# Nanobody substitutions at the C-terminal site of an Ekhidna response regulator

A methionine, the penultimate residue of the chain, marked one end of the site studied here. It lay just beyond a leucine-rich helix in the target, a LytR/AlgR family response regulator transcription factor from Ekhidna sp. The binder was a 114-residue nanobody, numbered sequentially rather than by an antibody convention. All structures and changes in binding were computed, and none was measured.

Target sequence: MIRILVVEDEALVAQRLIRFIREGDDHPKEIYHIQSLDAAESYLSNHTVDLLFLDLNLHGKQGFNLLKSFVDKNFHTIIVSAYTDKAIEAFEYGVLDYICKPFTKERIRKALARFSSNGTTGSGSTTHLAVRIKNELKFIPLSEVSYLQAASIYSELVLMNGTKYVYDKPLNSLMQILPEHYKRVHRSYAVDVARIESIVKVKHNTYEVQLTNGHALPISRSIRHELQDLLQMR

Starting nanobody: QVQLVETGGGLVQPGGSLRLSCTASGFTFNYGFITWYRQAPGKQRELVAVIKAPSDKTNYTDSVRGRFTISRDNTKNMVYLQMNSLKPEDTAVYYCNVFSRSSWGQGTQVTVSS

Here is the predicted structure of the unmutated complex.
Amino acid sequence: MIRILVVEDEALVAQRLIRFIREGDDHPKEIYHIQSLDAAESYLSNHTVDLLFLDLNLHGKQGFNLLKSFVDKNFHTIIVSAYTDKAIEAFEYGVLDYICKPFTKERIRKALARFSSNGTTGSGSTTHLAVRIKNELKFIPLSEVSYLQAASIYSELVLMNGTKYVYDKPLNSLMQILPEHYKRVHRSYAVDVARIESIVKVKHNTYEVQLTNGHALPISRSIRHELQDLLQMR
Amino acid sequence: QVQLVETGGGLVQPGGSLRLSCTASGFTFNYGFITWYRQAPGKQRELVAVIKAPSDKTNYTDSVRGRFTISRDNTKNMVYLQMNSLKPEDTAVYYCNVFSRSSWGQGTQVTVSS
Repeated sequence: MIRILVVEDEALVAQRLIRFIREGDDHPKEIYHIQSLDAAESYLSNHTVDLLFLDLNLHGKQGFNLLKSFVDKNFHTIIVSAYTDKAIEAFEYGVLDYICKPFTKERIRKALARFSSNGTTGSGSTTHLAVRIKNELKFIPLSEVSYLQAASIYSELVLMNGTKYVYDKPLNSLMQILPEHYKRVHRSYAVDVARIESIVKVKHNTYEVQLTNGHALPISRSIRHELQDLLQMR
Repeated sequence: QVQLVETGGGLVQPGGSLRLSCTASGFTFNYGFITWYRQAPGKQRELVAVIKAPSDKTNYTDSVRGRFTISRDNTKNMVYLQMNSLKPEDTAVYYCNVFSRSSWGQGTQVTVSS
């Protein structure tokens, strides 16, 4: 049973969205609809929700305030909005997907598939990073990212296959939205700690981490000491 | 926001056993290096055991190898340290932690005395 809250102030939009959610897959769903941010905040404080569909266009308030209030809660959020320019900002708060109005049945099915394939319902868990390519958004699954690299005022997402994407924020800002198992191992590099296979000496007291896919990254002195203890305990 | 709480310590005789538990709120033990450390009075905190999630590969410091076992239970979001054949030199406050986190809990006291 998937417990879903839909926050949308236009009743006809909500009815269409709820219909597409019910038709999107065969999972049993309990769907509750709320028209205001204040009522939604109260409901989320008093009820368990697995998935939130949130309209950013709600009367008198931006939906980002609601998102900030529940960033540590154990549910996933899908944004539904007429605003096309806020998608990257929304993903900085760890949303699962961002759907532009007008939406289609197929777009809703795709968002539900992301929820079902995640496998976890962890609070604040970012699963995708939004990048802009030629004025279009591409959502890069974190499972495909090998490491992140600082690039001046931007970051690079380096994928397992070597493909690189530019992320519009510096690495410090990116670290704030990444899951807690991401670690900045060097001034210029961050990595999912689960991908760390070994630490090797390269030369002249210079050390690198070897990732499970063969990529190698330099590491800071403090990270080296910590990892040597963890990986080479004897 | 993230809290790690250690329990299960106590007073035991040499050769006895204890099982320590680490529970987490605002965090899950699904990824990374989950660790047990200990700190005896007047000594530096030392690494005792590590388990790497999700592979569950384990490693131990030499002084406890064969006597201690680290394990995790994802369904309960818990990590354990089973301590067998306890010796007086195992007396310490025991802490759990994760590699990506820099803060420490209060720990749990283990005292092994004849």

Each variant was built on, and compared with, the best design at that point, called the template. All substitutions were in the binder.

## The helical face

The first variant combined Lys52Met+Phe99Ile. Lys52, in CDR2, had touched target Ala194 and hydrogen-bonded to the backbone of Ile196. Phe99, in CDR3, had lain among target Lys183, Val193, Ile223, Glu226, Leu227 and Leu230, with a backbone hydrogen bond to Lys183. With both substitutions in place, the binder was predicted to bind worse, and the template was kept. The variant could not be placed reliably on the target. It had lost both a hydrogen-bond donor and an aromatic ring, and either loss could have been responsible.

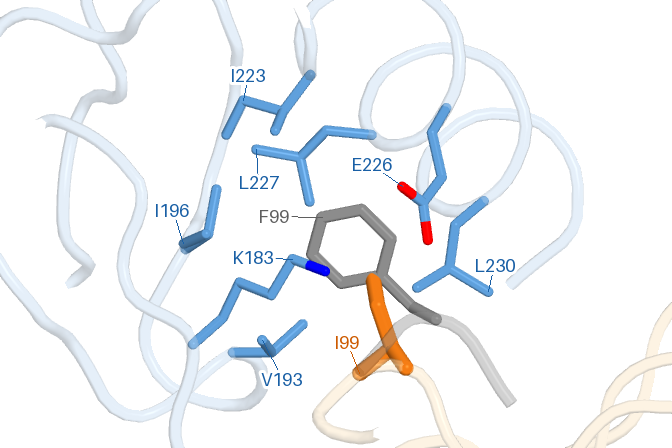
Phe99Ile among target Lys183, Val193, Ile223, Leu227 and Leu230, with the old side chain gray, the new one orange and target residues blue. Each close-up shows one of several predicted models, with close polar atoms joined by dashes; the discussion ignores those that don't recur across predictions.

Phe99Leu changed only the ring that occupied this largely hydrophobic pocket. With the template as the baseline, it lowered predicted affinity and was not retained. No dependable pose emerged. Leucine is hydrophobic but smaller and not flat, which suggested that the pocket called for the size and shape of the ring as well as its nonpolar character.

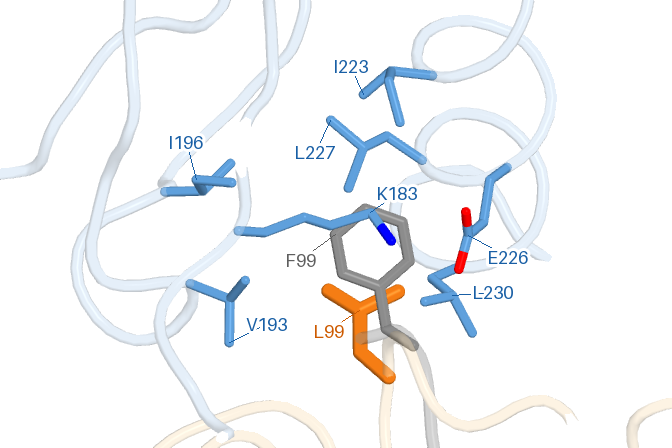
Phe99Leu with target Lys183, Val193, Ile223, Glu226, Leu227 and Leu230.

Phe33Gly removed the CDR1 side chain that had rested against target Leu230 and Leu231. After this substitution, the binder was expected to bind more loosely, so Phe33 stayed. The modelled position of the variant was uncertain. Glycine presumably left the two leucines uncovered, and it may also have made the binder's backbone more flexible.

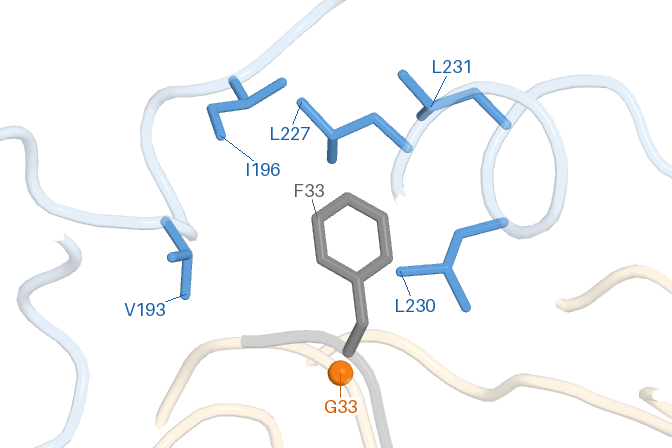
Phe33Gly, overlaid on the template's pose, with target Val193, Leu227, Leu230 and Leu231.

## Around target His181 and Ala194

Ser100Pro replaced a CDR3 serine that had hydrogen-bonded to the backbone of target Glu180. With proline in place, the binder was predicted to bind far better, and this variant became the template. Pro100 lay against target His181, Lys183 and Val193, and binder Phe33 also reached Val193. Meanwhile, Phe99 lost its backbone hydrogen bond to Lys183 and its contact with Ile223. The nonpolar contact made by the proline ring apparently outweighed the lost bonds, and its restricted backbone may have steadied CDR3.

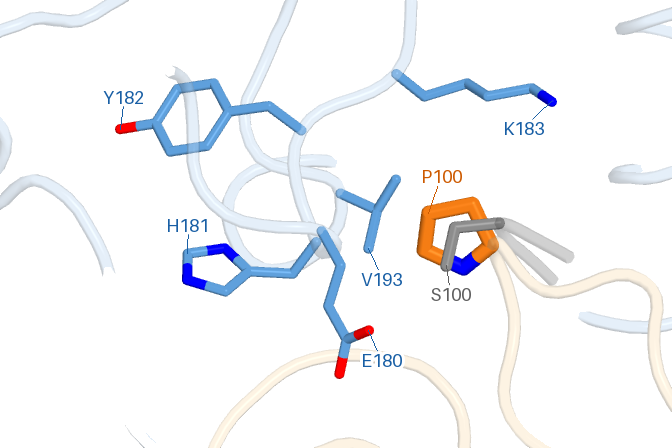
Ser100Pro with target Glu180, His181, Lys183 and Val193.

Lys52Met was next made alone. In the new template, Lys52 had touched target Ala194 and hydrogen-bonded to the backbones of Ala194 and Ile196. The substitution sharply lowered predicted affinity and was discarded. Met52 formed neither bond and instead contacted target Arg234. Methionine has roughly the reach of lysine but no charge or side-chain donor, so the useful part of lysine was probably its ammonium group, which suits backbone carbonyl oxygens.

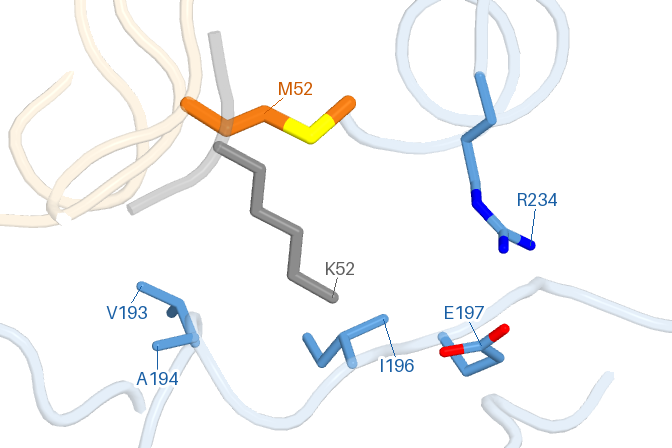
Lys52Met with target Ala194, Ile196 and Arg234.

Tyr31Phe removed the hydroxyl from a CDR1 ring that had leaned on target His181. After the substitution, the binder was expected to bind about as before, and the template retained tyrosine. Phe31 kept the His181 contact, and a salt bridge appeared between binder Arg101 and target Glu180. In this background the ring seemed sufficient, with the hydroxyl adding little.

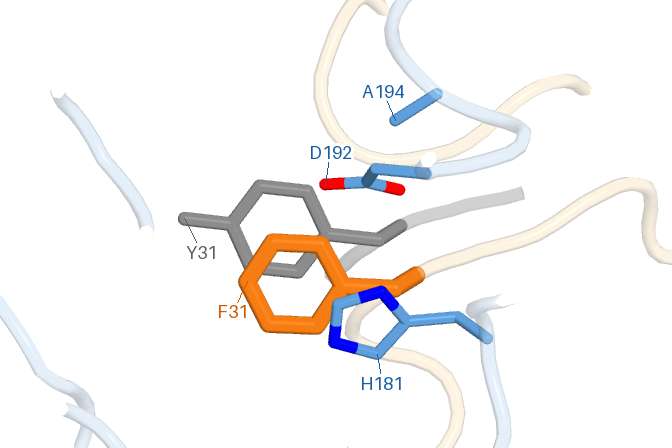
Tyr31Phe with target His181, Asp192 and Ala194.

Lys52Arg exchanged one basic side chain for another at the position that bonded to the target backbone at Ala194 and Ile196. With arginine in place, the binder was predicted to bind better, and the substitution was carried forward. Arg52 hydrogen-bonded to the backbones of Val193 and Ile196, and the salt bridge from binder Arg101 to target Glu180 appeared here too. The longer side chain and broad guanidinium group probably spanned the carbonyls more readily. This agreed with the methionine result in pointing to a need for a charged donor.

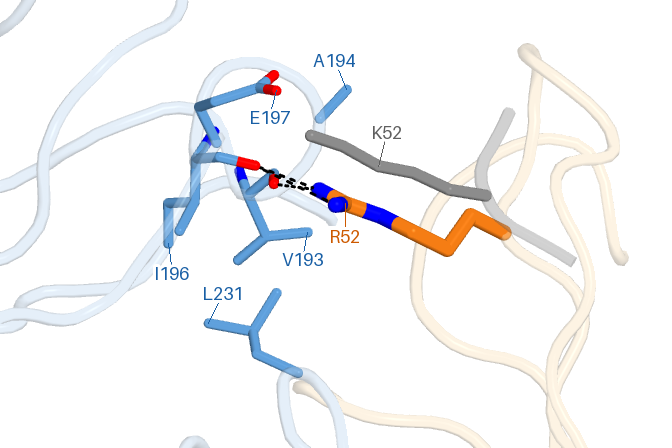
Lys52Arg with target Val193, Ala194, Ile196 and Glu197.

## The CDR1 and CDR2 contacts

Arg52Val+Asn59Met altered two CDR2 residues. Arg52 had bonded to the backbones of target Val193 and Ile196, and Asn59 had touched target Met233. Relative to the template, the pair greatly lowered predicted affinity and was dropped. No reliable complex was obtained. Valine could neither reach as far as arginine nor donate side-chain hydrogen bonds, which made it a plausible cause, but the effect of Met59 was not separated from it.

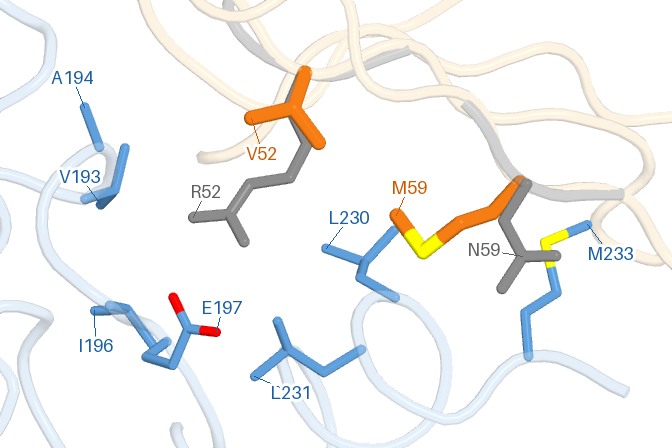
Arg52Val+Asn59Met, overlaid on the template's pose, with target Val193, Ile196 and Met233.

Phe29Leu+Pro54Asp involved two peripheral residues. Phe29, in CDR1, had made no persistent contact with the target, and Pro54, in CDR2, had only grazed target Ala194. After these substitutions, the binder was expected to bind more tightly, and both entered the template. Leu29 likewise made no lasting contact, while Asp54 settled against Ala194. Binder Tyr31 now touched and hydrogen-bonded to target Glu180, and Arg52 added a bond to the Ala194 backbone. Phe33 lost contact with target Val193 and Leu227, and Arg101 lost its close packing with Glu180 while keeping the salt bridge. A small rearrangement of the loops may have improved the polar contacts, although neither substitution could be credited alone.

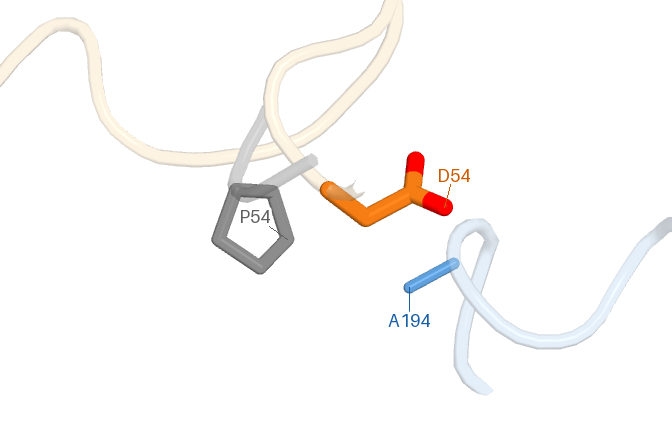
Pro54Asp beside target Ala194.

Gly32Tyr placed a large side chain at a CDR1 position that had only brushed target Val193. With tyrosine in place, the binder was predicted to bind worse, and glycine was kept. Tyr32 contacted target Glu180 and His181, but neighbouring Tyr31 lost its contact and hydrogen bond with Glu180. Binder Arg52 traded its bond to the Val193 backbone for one to the Glu197 backbone, while Phe33 gained contact with Val193 and Val50 with target Leu230. The added ring seemed to displace useful interactions, and the new contacts evidently did not compensate.

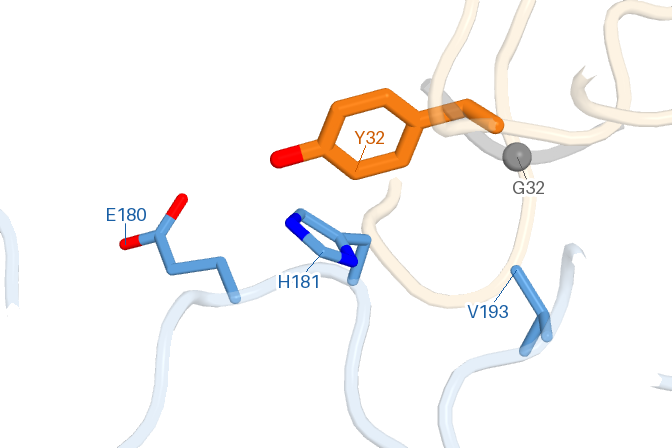
Gly32Tyr with target Glu180, His181 and Val193.

## The pocket and its rim

Arg52Pro+Phe99Trp replaced the arginine that bonded to the backbones of target Val193, Ala194 and Ile196. It also enlarged the ring lying among target Lys183, Val193, Ile223, Glu226, Leu227 and Leu230. Against the template baseline, predicted affinity fell steeply, and the pair was rejected. The variant had no well-defined pose. Proline could not supply the hydrogen bonds, and tryptophan may have been too bulky, but the result did not establish how tryptophan would fare alone.

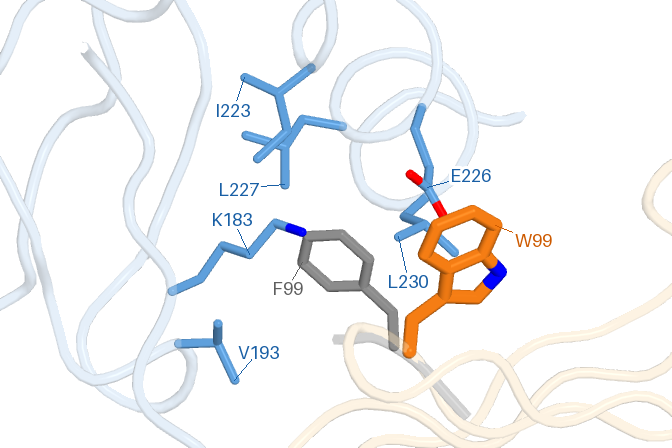
Phe99Trp, overlaid on the template's pose, with target Lys183, Val193, Ile223, Leu227 and Leu230.

Phe99Val put a short, branched side chain in place of the ring in the same pocket. After this substitution, the binder was expected to bind much more loosely, and the template stood. Its placement on the target was again unreliable. Valine probably left much of the pocket empty, consistent with the earlier indication from leucine that a smaller aliphatic group could not stand in for phenylalanine.

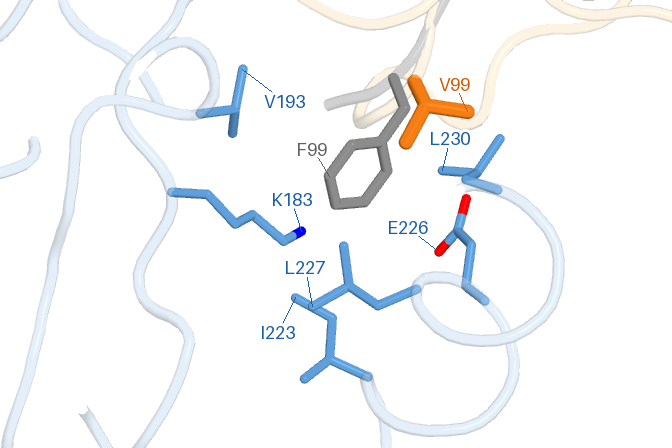
Phe99Val, overlaid on the template's pose, with target Val193, Ile223, Glu226, Leu227 and Leu230.

Phe33Arg+Arg52Tyr changed both the ring covering target Leu230 and Leu231 and the donor to the backbones of Val193, Ala194 and Ile196. With this pair in place, the binder was predicted to bind far worse, and neither substitution was kept. Modelling gave no trustworthy arrangement. A charged group would be poorly suited to the leucines, and a tyrosine hydroxyl would be unlikely to reproduce the bonding of a guanidinium, so either or both could have contributed.

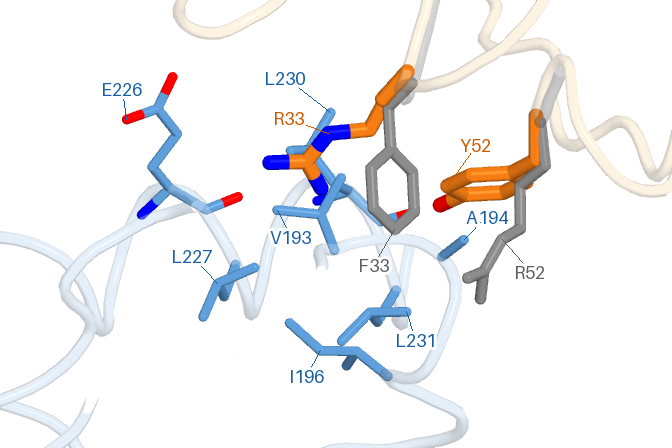
Phe33Arg+Arg52Tyr, overlaid on the template's pose, with target Val193, Ala194, Ile196, Leu230 and Leu231.

Arg52Asn+Phe99Ser introduced small polar residues in place of the backbone-binding arginine and the pocket-filling ring. Compared with the template, the pair lowered predicted affinity by a wide margin and was set aside. The binding mode remained unresolved. Asparagine can donate hydrogen bonds but is short and neutral, and serine offers almost no hydrophobic surface. Their separate effects could not be distinguished.

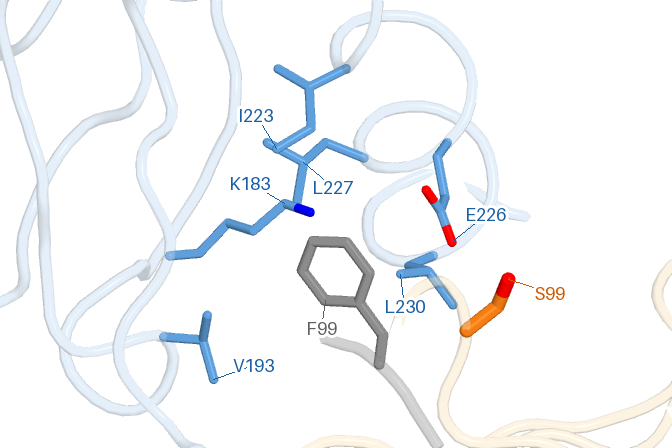
Phe99Ser, overlaid on the template's pose, with target Lys183, Val193, Ile223, Leu227 and Leu230.

Leu29Phe+Pro100Ser restored two starting residues. Leu29 had made no stable contact with the target, whereas Pro100 had lain against target His181, Lys183 and Val193. After the two reversions, the binder was expected to bind far more loosely, so Leu29 and Pro100 remained. Phe29 still did not engage the target. Ser100 again bonded to the backbone of target Glu180, and binder Phe99 recovered its backbone bond to Lys183. Binder Asn59 and Arg65 gained hydrogen bonds to the backbones of target Met233 and Arg234, respectively. However, Tyr31 lost its interactions with Glu180, and Arg52 lost its bond to Val193. Given the earlier result for Ser100Pro alone, removal of the proline probably accounted for much of the decline, though position 29 may have contributed.

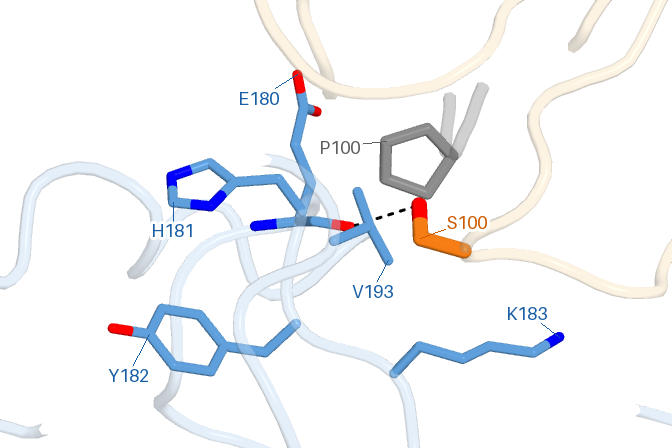
Pro100Ser with target Glu180, His181, Lys183 and Val193.

Phe33Met+Arg101Lys made two fairly conservative exchanges. Phe33 had covered target Leu230 and Leu231, and Arg101, in CDR3, had formed the salt bridge with target Glu180. With both in place, the binder was predicted to bind far worse, and the template was unchanged. No secure pose was found, so contacts could not explain the result. Flexible methionine may have covered the leucines less well than a ring, or lysine may have paired less well with the glutamate.

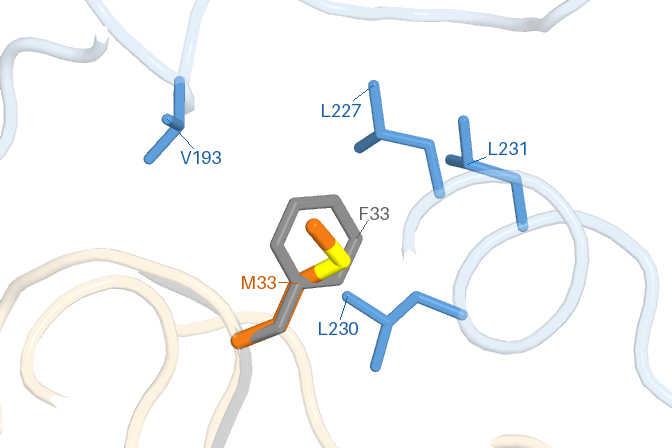
Phe33Met, overlaid on the template's pose, with target Val193, Leu227, Leu230 and Leu231.

## The interface as a whole

The best design carried Phe29Leu+Lys52Arg+Pro54Asp+Ser100Pro. It was predicted to bind far better than the starting nanobody, and its interface was modelled with confidence.

Final nanobody: QVQLVETGGGLVQPGGSLRLSCTASGFTLNYGFITWYRQAPGKQRELVAVIRADSDKTNYTDSVRGRFTISRDNTKNMVYLQMNSLKPEDTAVYYCNVFPRSSWGQGTQVTVSS

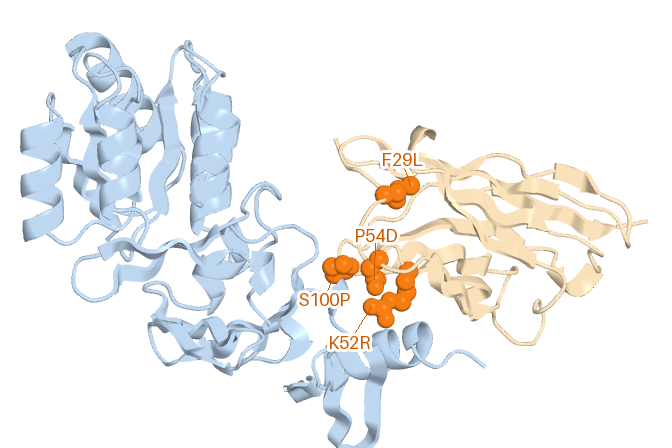
The whole final complex, with the target pale blue, the binder pale orange and side chains that differ from the start shown as orange spheres.

The predictions favored a hydrophobic centre made of binder Phe99, in the pocket lined by target Val193, Ile223, Leu227 and Leu230, and Phe33, over Leu230 and Leu231. Beside it, they favored proline at position 100, against target His181, Lys183 and Val193. At position 52 they favored a long, positively charged donor directed at the target backbone of Val193, Ala194 and Ile196, with arginine preferred to lysine.

At one edge, binder Tyr31 and Arg101 engaged target Glu180, although neither interaction was shown to be essential. Leu29 and Asp54 were favored as a pair. At the other edge, binder Leu47, Val50 and Asn59 surrounded target Met233, and Thr61 and Asp62 met Arg234, but their individual contributions were not tested.

The predictions argued against smaller aliphatic residues at position 99, removal of the ring at 33, loss of the charged donor at 52, a bulky tyrosine at 32, and giving up the proline at 100 for the hydrogen bond of a serine.